# Side-chain replacements in a minibinder for gluconate 5-dehydrogenase

The target was gluconate 5-dehydrogenase, an enzyme that oxidizes gluconate. Its site comprised an exposed helix, the loop that follows it and a few neighbouring residues, mixing charged and hydrophobic side chains.

Target sequence: MTTATVNENGAFGLKGRRALVTGSTGGLGLALAQALSRAGCDVMLSGLEASAKVQPQIDSIRLESDSIVAYRQADLSSIDGVNALVDATAKQLSGVDILVNNAVVRHFGPIADLSPENWEHGLAVNLSAAFYSTRRVLPAMRQNGFGRIFNMVSVYGLRGTPDRVGYVTAKAALIGLTRAVALENLDYDITCHALCPGSVLTPGTEERVEAMVAEGLDRAAAERRFLEGKQPSGRFVSTSSVADLLVFLCGPVAQDMTGSLLPVEGGWLAS

Starting binder, 80 residues: MSSEEVDEIRERFEEVKERYESNGDGNSDINSELLEELKEMLKRLVEYLASGGQDDEEVKDLLEEVIDLLDAVIERKRSN

Every structure and every effect on binding described here came from computation, with nothing measured experimentally.

Initially, on binder helix 2, K39 formed a salt bridge with target D66 and a hydrogen bond to the backbone of target S65. Binder L42 rested against target R62 and L63, and V46 against target D59. On binder helix 3, I67 and L70 met target R62, while D71, I74 and E75 gathered around target I68. Binder R78 paired with target D42.

## L42->R/L63->M/D71->T/E75->Y

The candidate L42->R/L63->M/D71->T/E75->Y was predicted to destabilize the complex greatly, so the start remained the working design. No reliable pose emerged. Putting arginine where binder L42 had met target R62 and L63 plausibly traded hydrophobic contact for charge repulsion, although the other replacements may have contributed.

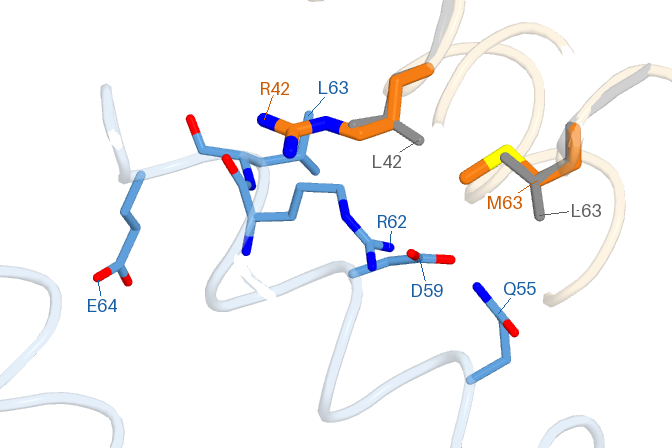
Binder L42->R/L63->M is overlaid on the earlier pose near target Q55, D59, R62 and L63, with old side chains gray, new ones orange and target residues blue. The close-ups each come from a single predicted structure, whose polar contacts are dashed; the text counts only contacts that most of the models share.

## K60->H/L63->A/I67->V/E75->R

Together, K60->H/L63->A/I67->V/E75->R were predicted to stabilize the complex and were carried forward. Binder K60 had lacked a steady partner, whereas H60 lay against target Q55 and hydrogen-bonded to it. Binder R75 kept the contact with target I68 and added a hydrogen bond to the target's Q92 backbone.

The smaller V67 and A63 preserved their predecessors' contacts. Elsewhere, binder L42 gained target D59 and binder K43 gained target L63, while L70 eased away from target R62. The new hydrogen bonds probably helped, but no replacement was tested alone.

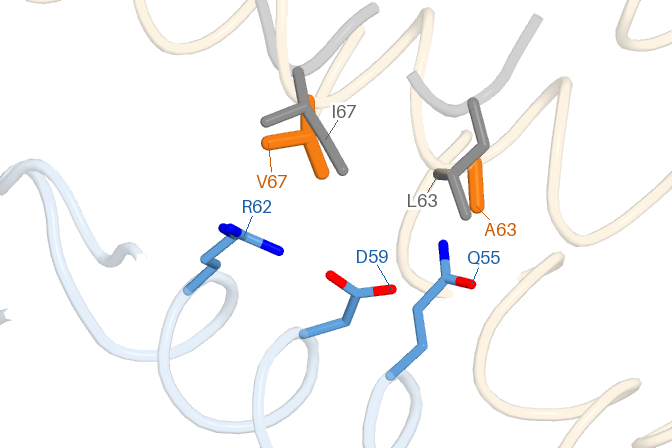
Binder I67->V/L63->A appears beside target Q55, D59 and R62.

## K39->I/K43->I

A large destabilization was predicted for K39->I/K43->I, which was discarded. The binder could not be placed confidently. Isoleucine cannot reproduce the polar bonds from binder K39 to target S65 and D66, and it may have been too short to reach target L63 as K43 had.

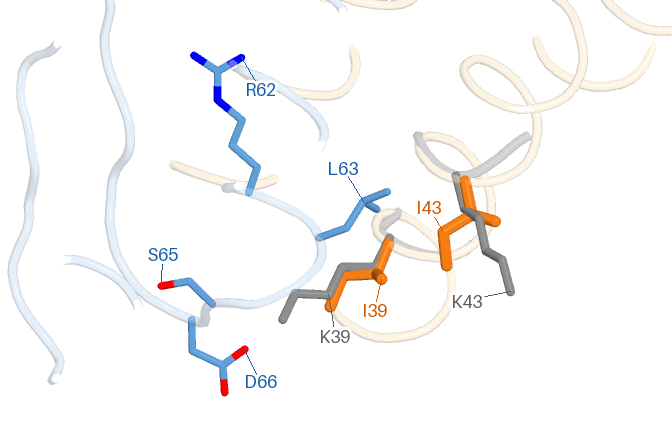
Binder K39->I/K43->I is overlaid on the earlier pose near target L63, S65 and D66.

## V46->A/A63->I/D71->K/R78->L

V46->A/A63->I/D71->K/R78->L was predicted to destabilize the complex severely and was dropped. Without a dependable pose, the causes could only be inferred. Leucine could not preserve the salt bridge from binder R78 to target D42, and alanine offered less surface to target D59 than V46 had.

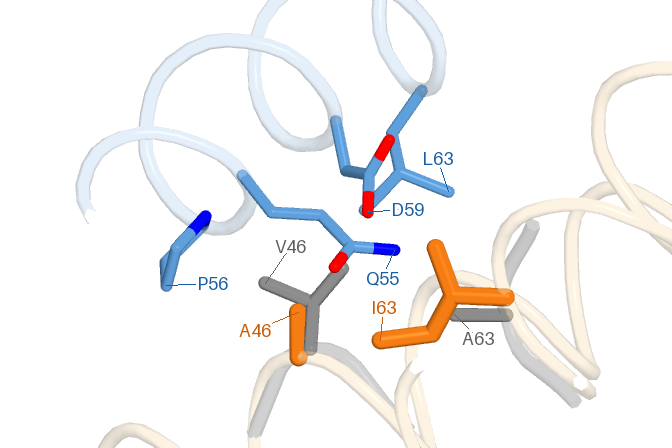
Binder V46->A/A63->I is superimposed on the earlier pose beside target Q55, P56 and D59.

## L42->Q/D71->V/R75->K/R78->L

The working design also stayed in place after L42->Q/D71->V/R75->K/R78->L, which was predicted to be strongly destabilizing. Its placement was uncertain. Target D42 was again deprived of its arginine partner, and polar glutamine may have been ill suited to replace binder L42 against target D59, R62 and L63.

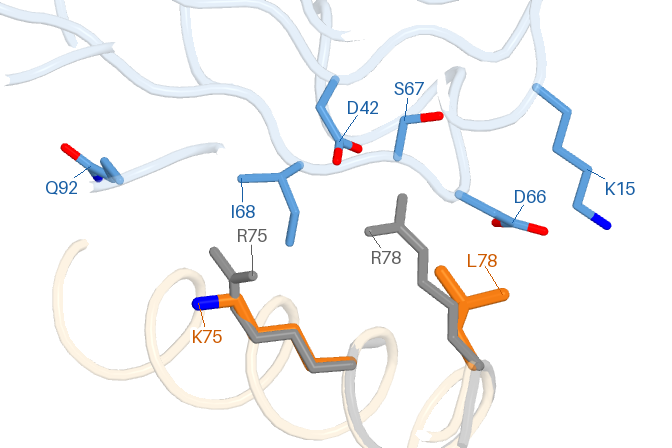
Binder R75->K/R78->L is laid onto the earlier pose near target D42, I68 and Q92.

## L49->M/Q54->L

L49->M/Q54->L was predicted to stabilize the complex and became the working design. Binder L49 had only grazed target P56, but the longer, flexible methionine settled against target Q55 and P56. In the binder loop, L54 reached the same proline, where Q54 had made no lasting contact. Binder V46 joined them. An exposed proline ring offers a nonpolar surface, and covering it probably explained the gain.

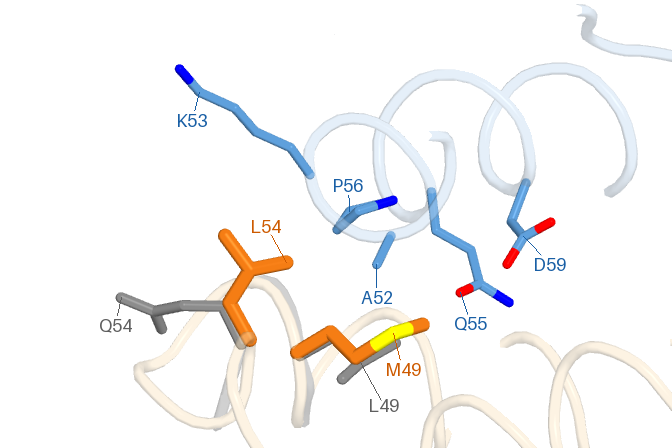
Binder L49->M/Q54->L is shown with target A52, K53, Q55 and P56.

## S28->N/A63->G/L70->A/D71->E

With S28->N/A63->G/L70->A/D71->E, the complex was predicted to be much less stable, and the candidate was rejected. Binder E71 still met target I68 and position 28 remained unengaged, but G63 and A70 lost faint contacts with target D59 and R62, respectively. Binder V46 also lost target P56, and I74 lost target I68. A flexible glycine and a trimmed leucine may have loosened helix 3.

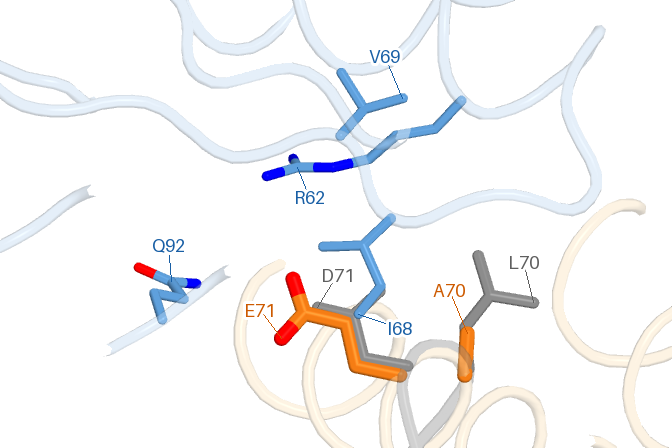
Binder D71->E/L70->A appears near target R62, I68 and Q92.

## F13->Y/D71->T

Predicted stability was essentially unchanged by F13->Y/D71->T, which was not retained. Binder position 13 had no steady target contact either way, and T71 lay against target I68 as aspartate had. A negative charge there therefore seemed dispensable, and D71->T alone was unlikely to explain the first candidate's result.

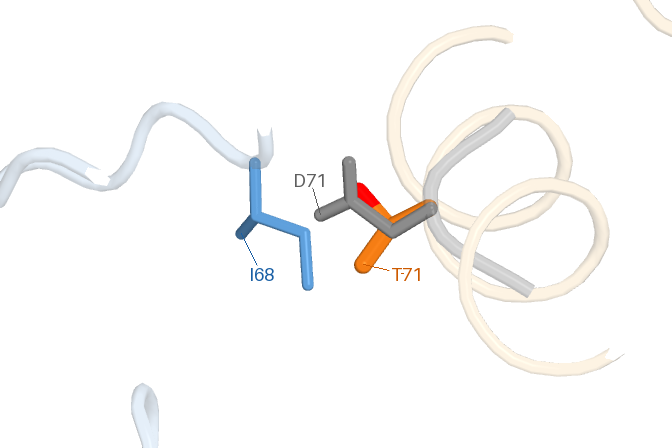
Binder D71->T is drawn beside target I68.

## L35->I/E58->T

L35->I/E58->T was predicted to be roughly neutral, leaving the working design as it was. Binder L35 had merely brushed target D66, and losing that touch apparently mattered little. Neither residue at binder position 58 engaged the target.

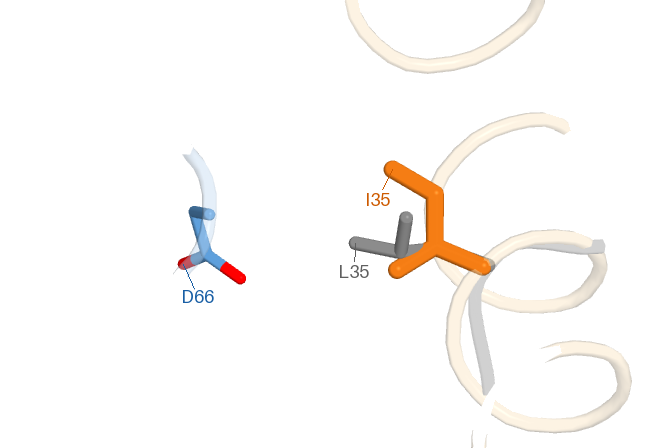
Binder L35->I is shown near target D66.

## H60->N/R78->Y

The pair H60->N/R78->Y was predicted to destabilize the complex sharply and was set aside. Binder H60 had contacted target A52 and hydrogen-bonded to target Q55, whereas N60 only skimmed that glutamine. Binder Y78 leaned on target K15, giving up the salt bridge to target D42. Binder I74 gained target S67, but V46 lost target P56. The new packing apparently could not repay polar losses at both ends of helix 3.

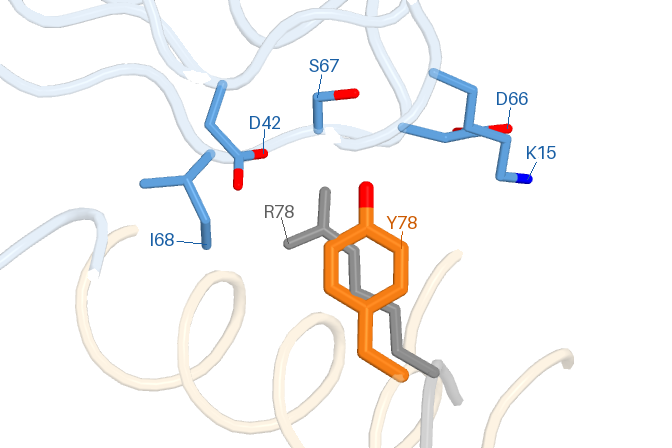
Binder R78->Y appears with target K15, D42 and S67.

## V46->N/L54->W

For V46->N/L54->W, the prediction was a large destabilization, and neither replacement was kept. No trustworthy pose was found. Both original residues had covered target P56, so a polar asparagine, a bulky tryptophan or both may have disrupted that hydrophobic patch.

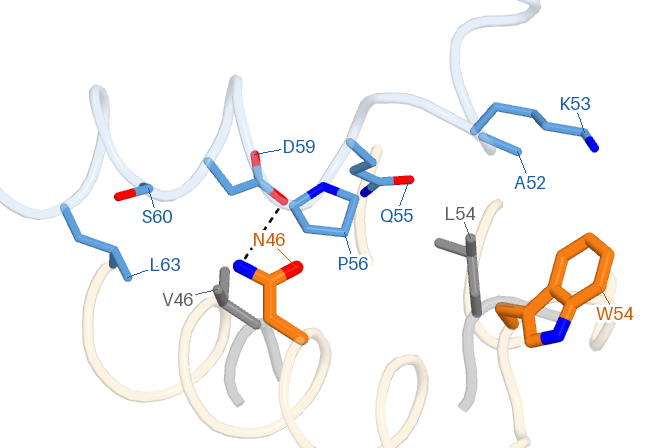
Binder V46->N/L54->W is overlaid on the earlier pose around target K53, P56 and D59.

## S28->V/M49->T/V67->W/D71->F

S28->V/M49->T/V67->W/D71->F was predicted to destabilize the complex heavily and went no further. It did gain contacts: binder W67 kept target R62 and hydrogen-bonded to target D59, binder E64 formed a salt bridge with target R62, and V46 reached target L63. Binder F71 stayed on target I68, and V28 had no partner.

However, T49 lost methionine's hold on target Q55 and P56, binder L42 left target D59 and R62, and K39 lost its bond to target S65. The aromatic rings may have displaced helix 2, costing more than they added.

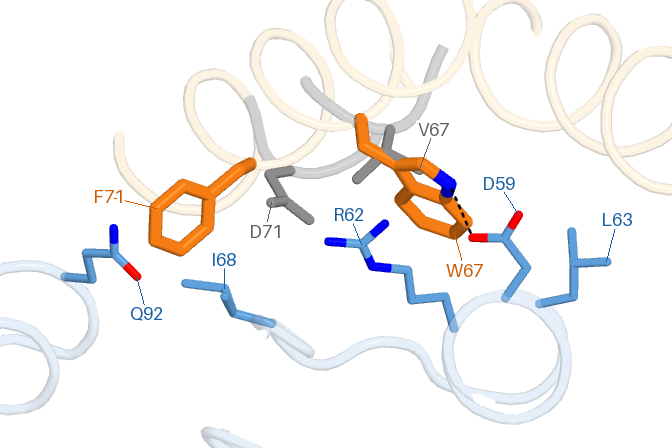
Binder V67->W/D71->F is drawn with target D59, R62 and I68.

## L42->F/I74->Y/K77->S/R78->E

A steep loss of stability was predicted for L42->F/I74->Y/K77->S/R78->E, so it was discarded. Its binding arrangement was unresolved. Binder E78 would probably repel target D42, while the larger rings may have fitted poorly where L42 had met the target helix and I74 had met target D66 and I68. Binder K77 had no steady contact to lose.

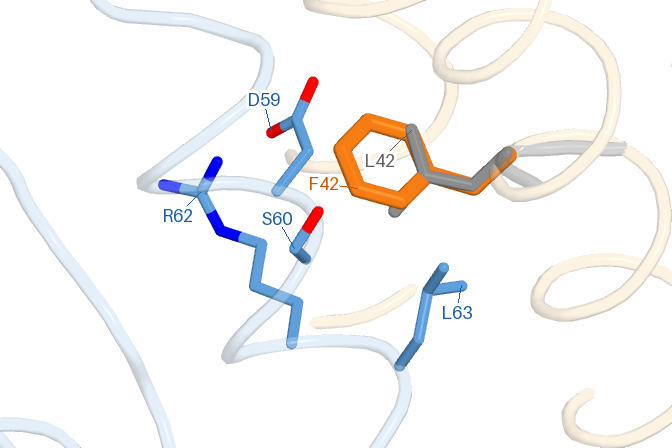
Binder L42->F is superimposed on the earlier pose beside target D59, R62 and L63.

## G24->P/E64->N

G24->P/E64->N was predicted to stabilize the complex and was adopted. Binder E64 had only brushed target S51 and Q55, whereas N64, whose amide can both donate and accept, hydrogen-bonded to that glutamine. Binder position 24 stayed out of contact, though proline may have stiffened its loop. The two contributions were not separated.

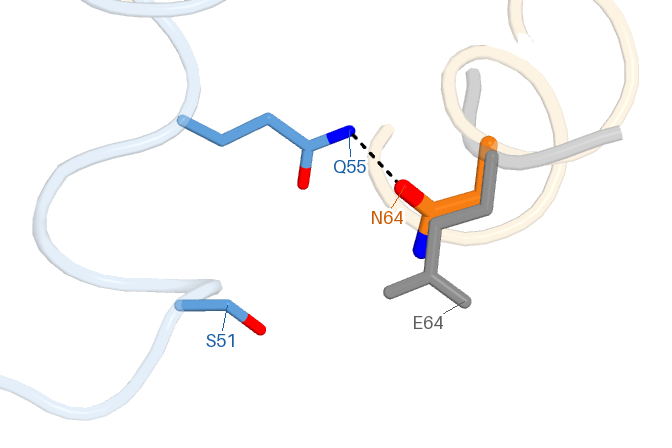
Binder E64->N appears beside target S51 and Q55.

## E33->A/D61->A

E33->A/D61->A made no appreciable difference to predicted stability and was not carried forward. Neither binder position engaged the target steadily before or after.

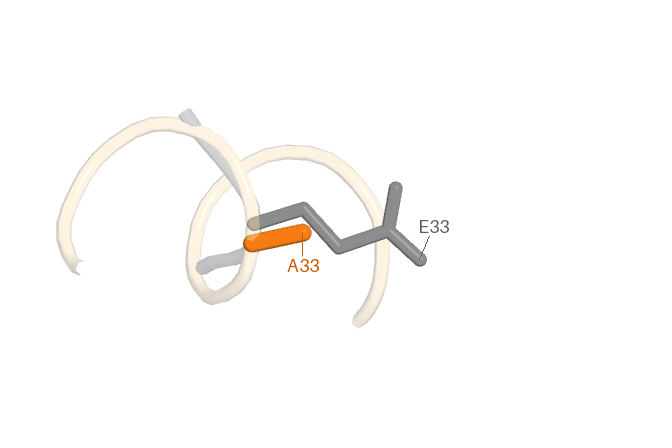
Binder E33->A is shown with no target residue close enough to draw.

## The final design and what this target wants

The best design combined K60->H/L63->A/I67->V/E75->R, L49->M/Q54->L and G24->P/E64->N. Its interface was modelled confidently, and its complex was predicted to be far more stable than the starting one.

Final sequence: MSSEEVDEIRERFEEVKERYESNPDGNSDINSELLEELKEMLKRLVEYMASGGLDDEEVHDLANEVVDLLDAVIRRKRSN

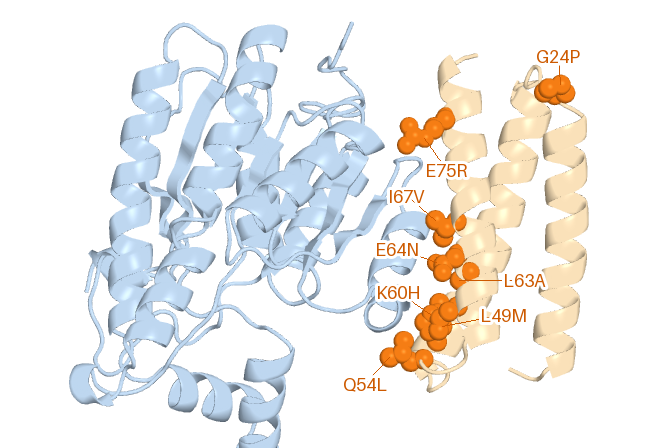
The whole final complex shows the target in pale blue and the binder in pale orange, with side chains that differ from the start as orange spheres.

The predictions favored moderately sized hydrophobic side chains along the target helix: binder V46, M49 and L54 around target P56, and binder L42 and V67 against target R62, with K43 alongside on target L63. Binder I74 covered the target loop, where position 71 accepted aspartate or threonine.

Around this core they favored matched polar partners: binder H60 and N64 for target Q55, K39 for target S65 and D66, R75 for the target's Q92 backbone, and R78 for target D42.

They disfavored candidates that removed those salt bridges, put polar residues at binder positions 42 or 46, added bulky aromatics to the interface, or pared helix 3 down with G63 and A70. Because these replacements came in groups, each individual preference remained an inference.